Client: The target is a sulfotransferase domain-containing protein from Pseudomonadota: MKIDSVKIFGERHTGTNALNLFLRENFELKFKYYEFLGWKHRLAPEKVEWMKHDTNNVLFIFLFRNPYTWLNSMYKEPYYHHYLKINDRSFEEFIKFSIEDYENSICLWNLKNDSYLRMSKEVKYSLNIRIEDFRLDQSKIHALIAEIMGIESAEFIAFTNYVNGRGIEITKDIDKSLTIPELTNSEINYINSFLSRSIMKEIGYDFL

The starting nanobody is: EVQLVESGGGLVQAGGSLRLSCVASGITLRGGLLAWYRQPPGNERDWVATIFGSITYYADSVKGRFTVSRDNAKNTLYLQMNSLEPEDTATYYCWDDDPDIWGQGTLVTVSS

A model of the two together, with the target as the first chain:
């Protein structure tokens, strides 16, 4: 069976834009956007919803990010949530603040990623990628995708032009943004009290 | 407040041209993923075109006739529609993928 299209799901700040551009440079794929199963940053659709669509030739790629760096990234780049006045608050206040009807951003991280993990096990073709691994070894990610697509001889083109959701280049800052920030014991205790142990284990992230 | 406002719709004869504009406020459109959708009368909303950085992508029904573009200085997304056909009659919406926001739409009517 031939894969001819791709749909990416992942929460904001997980590198979905960089992955999109990497795939465009390396593979001949039709990209599915909002018209196919909705927004890339939504909770993944349940089986009753996505089964209404033809998914047989679609590779689903799910992006994940370390929750500590993700929380810091959300705090530093809150442009979509200016109504929450995140820039006026400390990081400790931010992690406790209710967001998008979630109790806090950690709960948002848990529920989004749980939905991606569940869908990834149910669809015909899927690949789970951590942004950290994409940054570390793109040739390995490329080889996995080529194998799934059944491509015997695929030229690898490294992607170095990282951009955020507003199209702003962050290439020089990406390694710093993926480094776990210095957090207080109070912040760590709060974050860890909400993080799902099963989700952390399944994606392969360690607690601080 | 983040808003997208479409304009440029109207009545046009078949074979004619229109340019739609989508002006953003409260957010910068720069290199983000943006799209045009349309909703024909009595039908569901259909994808028309996407722009992401310099990359553009079109529905088969409009390929070669429509061109999506962005003017960063004016914070505006455009849709140039040429060789219009009656089946292009719809309310046209612009959409910003991040933060998942829609404009209110602009009506295009193509008469034969």
């Amino acid at each position: 069976m031939k894969i001819d299209s791709v749909k990416i799901f992942g929460e904001r700040h997980t590198g979905t834009n960089a992955l999109n551009l990497f795939l465009r440079e390396n593979f001949e794929l039709k990209f599915k956007y909002y018209e196919f199963l909705g927004w890339k940053h939504r909770l993944a659709p349940e089986k009753v919803e996505w089964m209404k669509h033809d998914t047989n030739n679609v590779l689903f790629i799910f992006l994940f990010r370390n929750p500590y760096t993700w929380l810091n990234s959300m705090y530093k780049e809150p442009y979509y949530h200016h109504y929450l006045k995140i820039n006026d608050r400390s990081f400790e206040e931010f992690i406790k603040f209710s967001i998008e009807d979630y109790e806090n951003s950690i709960c948002l991280w848990n529920l989004k990623n749980d939905s991606y993990l569940r869908m990834s096990k149910e669809v015909k073709y899927s690949l789970n990628i951590r942004i950290e691994d994409f940054r570390l070894d793109q040739s390995k990610i490329h080889a996995l995708i080529a194998e799934i697509m059944g491509i015997e001889s695929a030229e690898f083109i490294a992607f170095t032009n990282y951009v955020n959701g507003r199209g702003i280049e962050i290439t020089k800052d990406i390694d710093k943004s993926l480094t776990i920030p210095e957090l207080t014991n109070s912040e760590i205790n709060y974050i860890n009290s909400f993080l799902s142990r099963s989700i952390m284990k399944e994606i392969g992230y360690d607690f601080l | 407040e983040v808003q997208l406002v479409e304009s440029g719709g109207g009545l046009v004869q078949a074979g004619g041209s229109l340019r739609l504009s989508c002006v953003a406020s409260g957010i910068t459109l720069r290199g983000g993923l943006l799209a045009w959708y349309r909703q024909p009368p009595g039908n569901e909303r259909d994808w028309v075109a996407t722009i992401f950085g310099s990359i553009t992508y079109y529905a088969d029904s409009v390929k070669g006739r429509f061109t999506v573009s962005r003017d960063n200085a004016k914070n505006t997304l455009y849709l140039q529609m040429n060789s219009l056909e009656p089946e292009d009659t719809a309310t046209y919406y612009c959409w910003d993928d991040d933060p998942d926001i829609w404009g209110q739409g602009t009506l295009v009517t193509v008469s034969s």

Consultant: All structures and mutation effects here are inferred from a model's predictions, not measured.

Client: Numbering sequentially along each chain, what does the binder's T28->N + L33->V + D96->N + D97->K do?

Consultant: It underperforms the starting template in silico. These mutations span CDR1 and CDR3 and remove two negative charges, but neither design docks convincingly, so the comparison is uncertain and contacts cannot explain it.

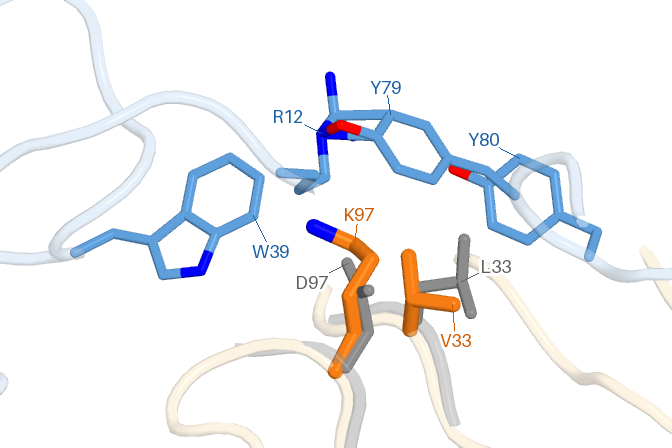
D97->K and L33->V near target R12, W39 and Y80, with the old binder overlaid on the new pose (old side chains gray, new orange, target blue). In every panel, a dashed line is a polar contact in that particular model; the text goes by what most predictions agree on, which may be fewer bonds.

Client: And T28->W + G31->S + L33->F + D98->Y?

Consultant: This is less likely to bind, by the model. Three new aromatics in CDR1 and CDR3 still yield no reliable pose, so the same doubt applies.

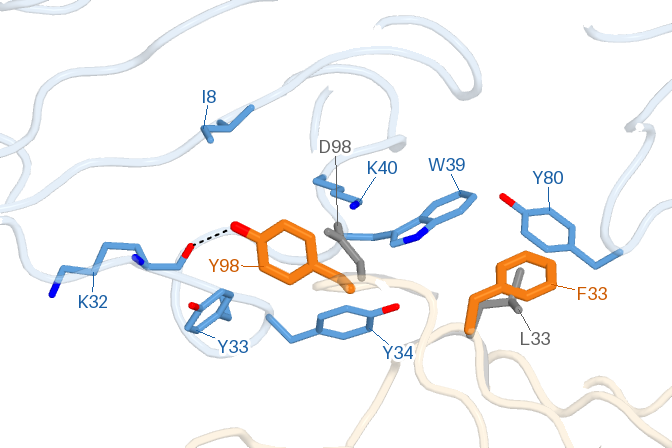
D98->Y and L33->F near target Y33, W39 and K40, with the old binder overlaid on the new pose.

Client: What about D100->G in CDR3?

Consultant: Predicted affinity rises, and this becomes the template. A credible pose appears, although G100 only grazes target W39. Losing a charge or gaining flexibility may let the loop settle.

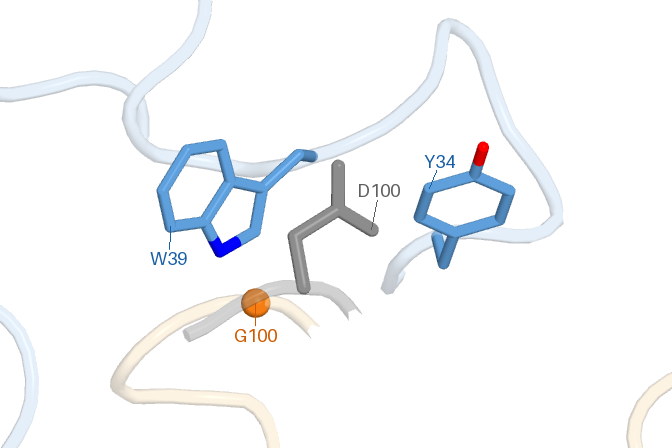
D100->G beside target Y34 and W39.

Client: Next, D98->L in the same loop?

Consultant: That step is predicted to be severely damaging. Binder D98 forms a salt bridge with target K40 and a hydrogen bond to H41. Leucine can make neither, which probably explains why the pose becomes unreliable.

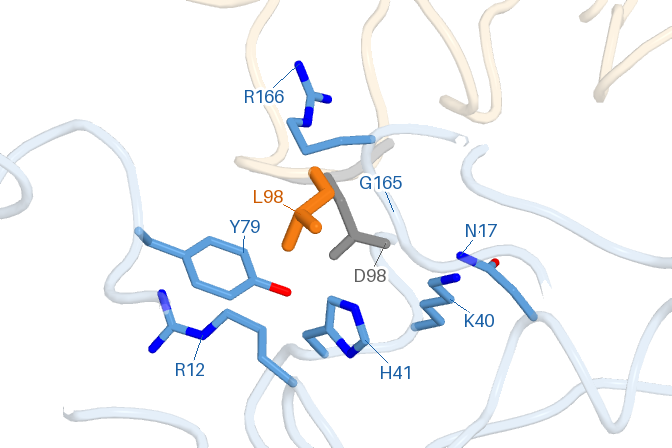
D98->L near target K40, H41 and R166, overlaid on the template's pose.

Client: How does F52->L + P99->N fare?

Consultant: It strongly outperforms the template in silico and replaces it. In CDR2, L52 keeps phenylalanine's contacts with target N17, N20 and L21 and adds Y162. In CDR3, proline's packing against target Y80 gives way to light asparagine contacts. Binder Y57 gains a hydrogen bond to N20, while T28, G31 and D96 lose their bonds to target R166. The binder seems to reseat itself, but neither mutation can be credited alone.

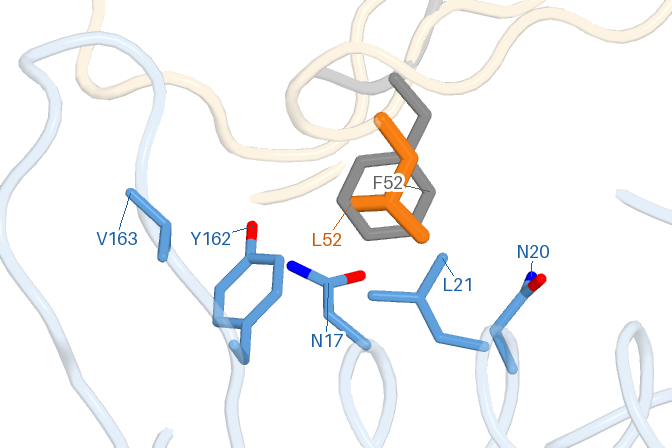
F52->L among target N17, N20, L21 and Y162.

Client: What happens with L52->K?

Consultant: Predicted affinity falls sharply, and no dependable pose remains. Leucine rests against the target helix bearing N17, N20 and L21, where lysine would probably bury a charge without a partner.

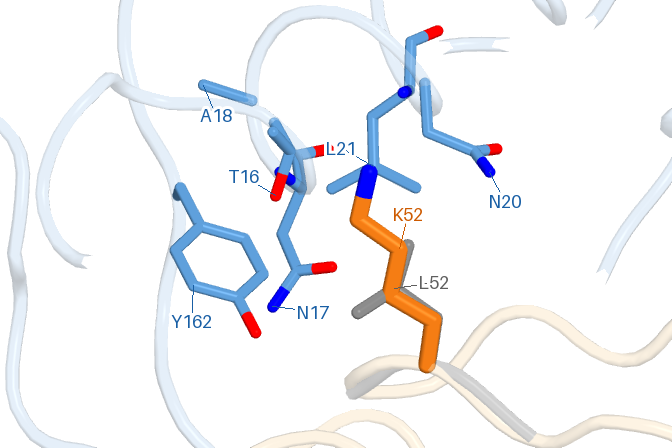
L52->K near target N17, N20 and L21, overlaid on the template's pose.

Client: And G31->Y + W95->I?

Consultant: The pair is computed to be highly unfavorable. In CDR1, G31's backbone hydrogen bond to target Y162 disappears, and tyrosine merely brushes R166. In CDR3, W95 covers target Y34 and W39, whereas the smaller isoleucine reaches only Y34. Either loss could matter.

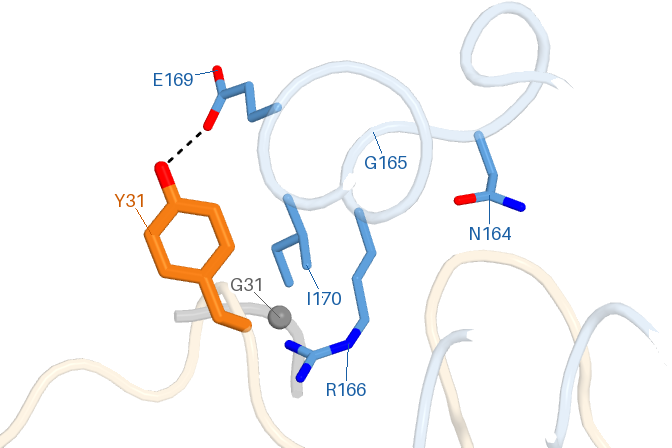
G31->Y near target N164, G165 and R166.

Client: What of L33->F + G53->A?

Consultant: It is predicted to be tolerated, without gain, so the template stays. Binder F33 lies against target Y33 as leucine does, and CDR2 position 53 remains peripheral. Binder Y57 loses its hydrogen bond to N20, suggesting that bond is dispensable.

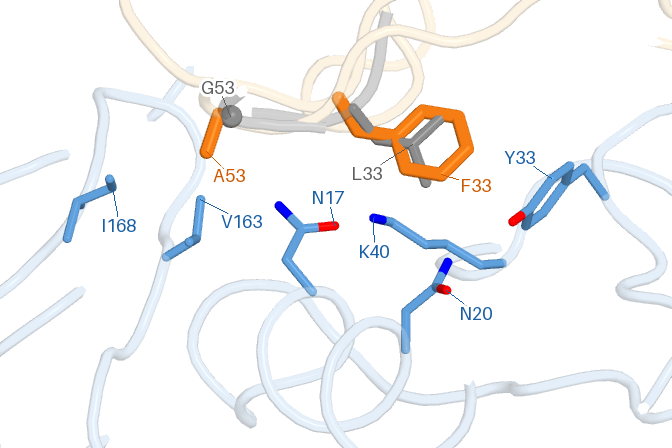
L33->F and G53->A with target Y33, K40 and V163.

Client: Does R30->F in CDR1 change anything?

Consultant: Predicted affinity stays about level, and the template stands. A salt bridge to target E77 is traded for hydrophobic contact with I168. Either they compensate or this position contributes little.

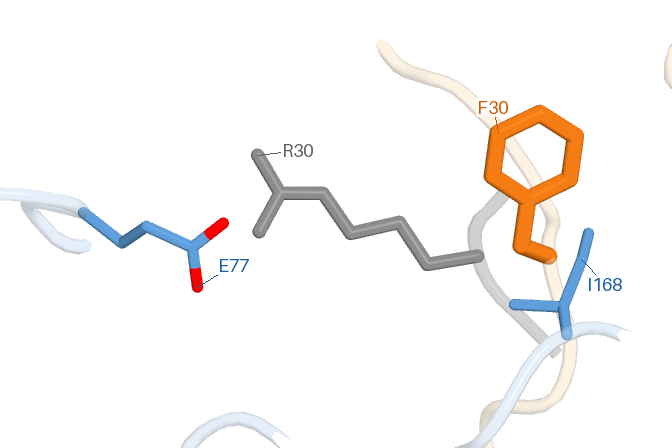
R30->F with target E77 and I168.

Client: How about G31->S + L33->E + D98->T + I101->L?

Consultant: This is much less likely to bind, by the model. Binder E33 gains a salt bridge with target K40, but T98 loses aspartate's bridge to K40 and hydrogen bond to N17. Position 31 loses its bond to target Y162, and position 101 leaves Y80. The result fits a need for D98, though it does not isolate it.

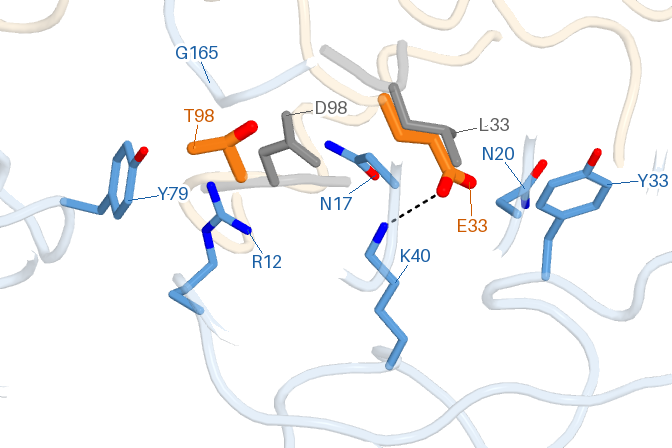
D98->T and L33->E near target R12, N17 and K40.

Client: And G32->P + Y57->F + D97->W + D98->I?

Consultant: It underperforms badly in silico, with no trustworthy pose. Binder D97 and D98 both pair with target K40, and hydrophobic replacements remove that charge complementarity, the likeliest cause. Proline may also strain CDR1, and F57 lacks the hydroxyl that bonds to target N20.

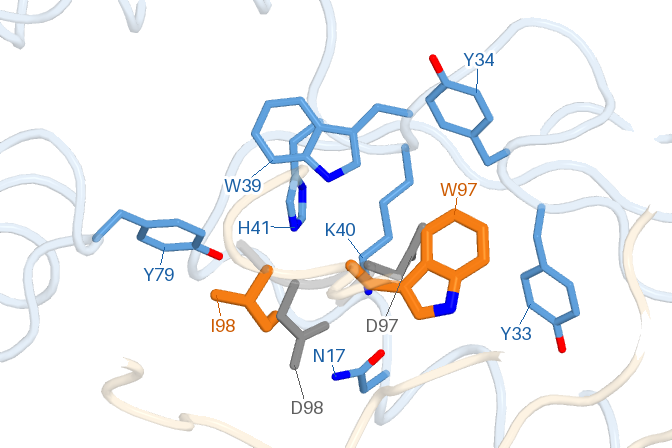
D97->W and D98->I near target N17, W39 and K40, overlaid on the template's pose.

Client: What does L29->I + R30->A + L33->F + I55->K do?

Consultant: It is predicted to be advantageous and becomes the template. In CDR2, K55 keeps isoleucine's contact with target L21, gives up R24 and adds a salt bridge to E25. In CDR1, I29 makes no lasting contact, A30 drops the E77 bridge, and F33 stays against target Y33. K55 is a plausible contributor, but is not tested alone.

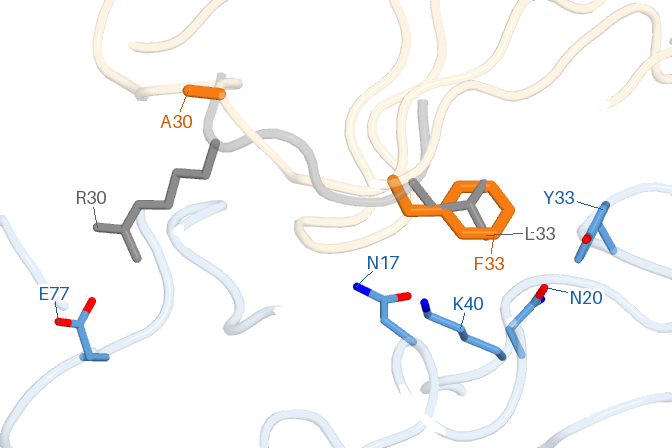
L33->F and R30->A with target Y33, K40 and E77.

Client: Then L34->F + L52->Y + K55->N + N99->R?

Consultant: Predicted affinity drops steeply. Binder Y52 and R99 form hydrogen bonds to the target backbone at V163 and G165, but Y52 loses N20, N55 forfeits the E25 bridge, and positions 2, 99 and 101 all leave target Y80. Position 34 stays off the interface. The losses apparently outweigh the new bonds.

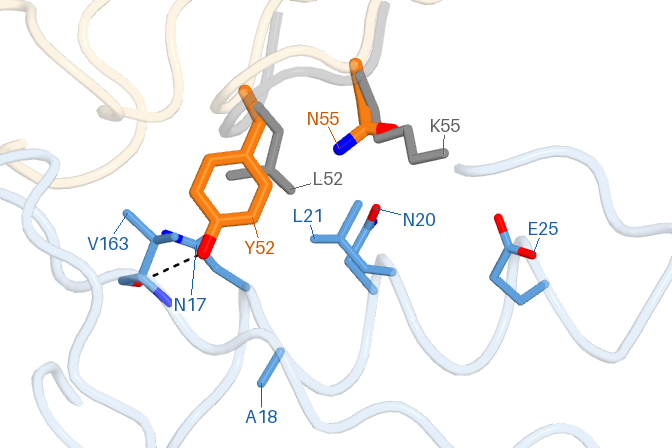
L52->Y and K55->N near target L21, E25 and V163.

Client: What about G32->E + I101->F?

Consultant: The pair is computed to be neutral, so it is not kept. Binder E32 only skims target R166. F101 meets target Y80 as isoleucine does, while binder V2 loses that contact, so the larger ring seems to add little.

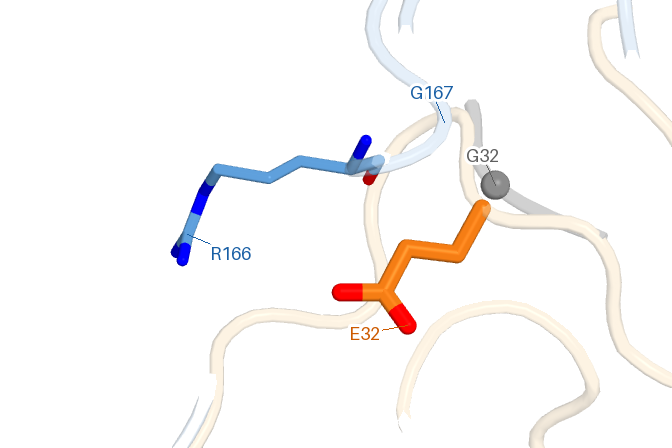
G32->E beside target R166 and G167.

Client: And F33->L + Y57->D + D97->K + G100->T?

Consultant: By the model, it is far less likely to bind, and its pose is unresolved. Binder K97 would face target K40 with a like charge, replacing a salt bridge. D57 removes the ring lying against target R24, and T100 may restrict CDR3. Leucine at 33 is compatible with earlier templates, making it the least likely cause.

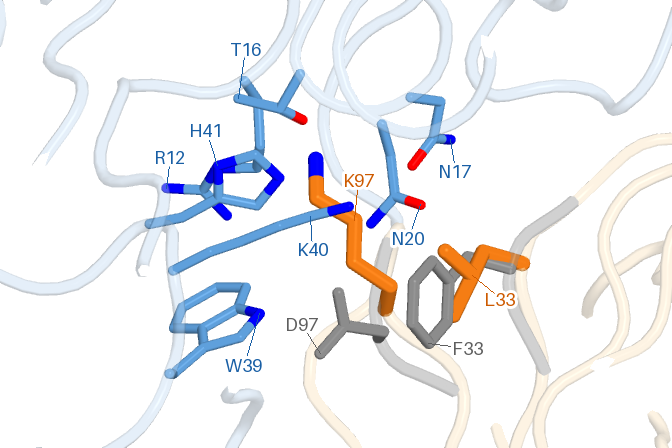
D97->K and F33->L near target N17, W39 and K40, overlaid on the template's pose.

Client: Which design is best overall?

Consultant: The template carrying L29->I + R30->A + L33->F + F52->L + I55->K + P99->N + D100->G. It has a confidently predicted interface and far outperforms the start in silico: EVQLVESGGGLVQAGGSLRLSCVASGITIAGGFLAWYRQPPGNERDWVATILGSKTYYADSVKGRFTVSRDNAKNTLYLQMNSLEPEDTATYYCWDDDNGIWGQGTLVTVSS

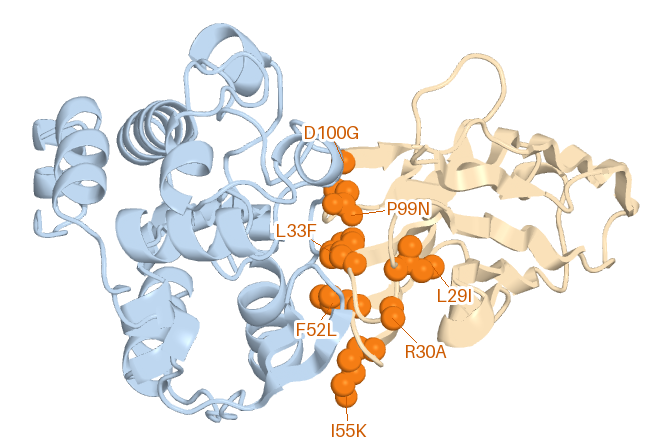
The final complex, target pale blue and binder pale orange, with side chains that differ from the start as orange spheres.

Client: So what does this target want from a binder?

Consultant: The predictions favor aspartates at binder 97 and 98 to meet target K40, with glycine at 100. Along the target's N17 to E25 helix, they favor leucine at 52, tyrosine at 57 and probably lysine at 55.

The target's aromatics appear to suit hydrophobic partners: leucine or phenylalanine at 33 for Y33, W95 for Y34 and W39, and isoleucine or phenylalanine at 101 for Y80, alongside N99. The framework also contributes in the model, with binder Y37 bonding to target Y34 and E35, and D60 pairing with K30.

The clearest things to avoid are leucine at 98 and lysine at 52. Replacing G31, W95 or D97 also looks risky, though that evidence comes only from combined mutations.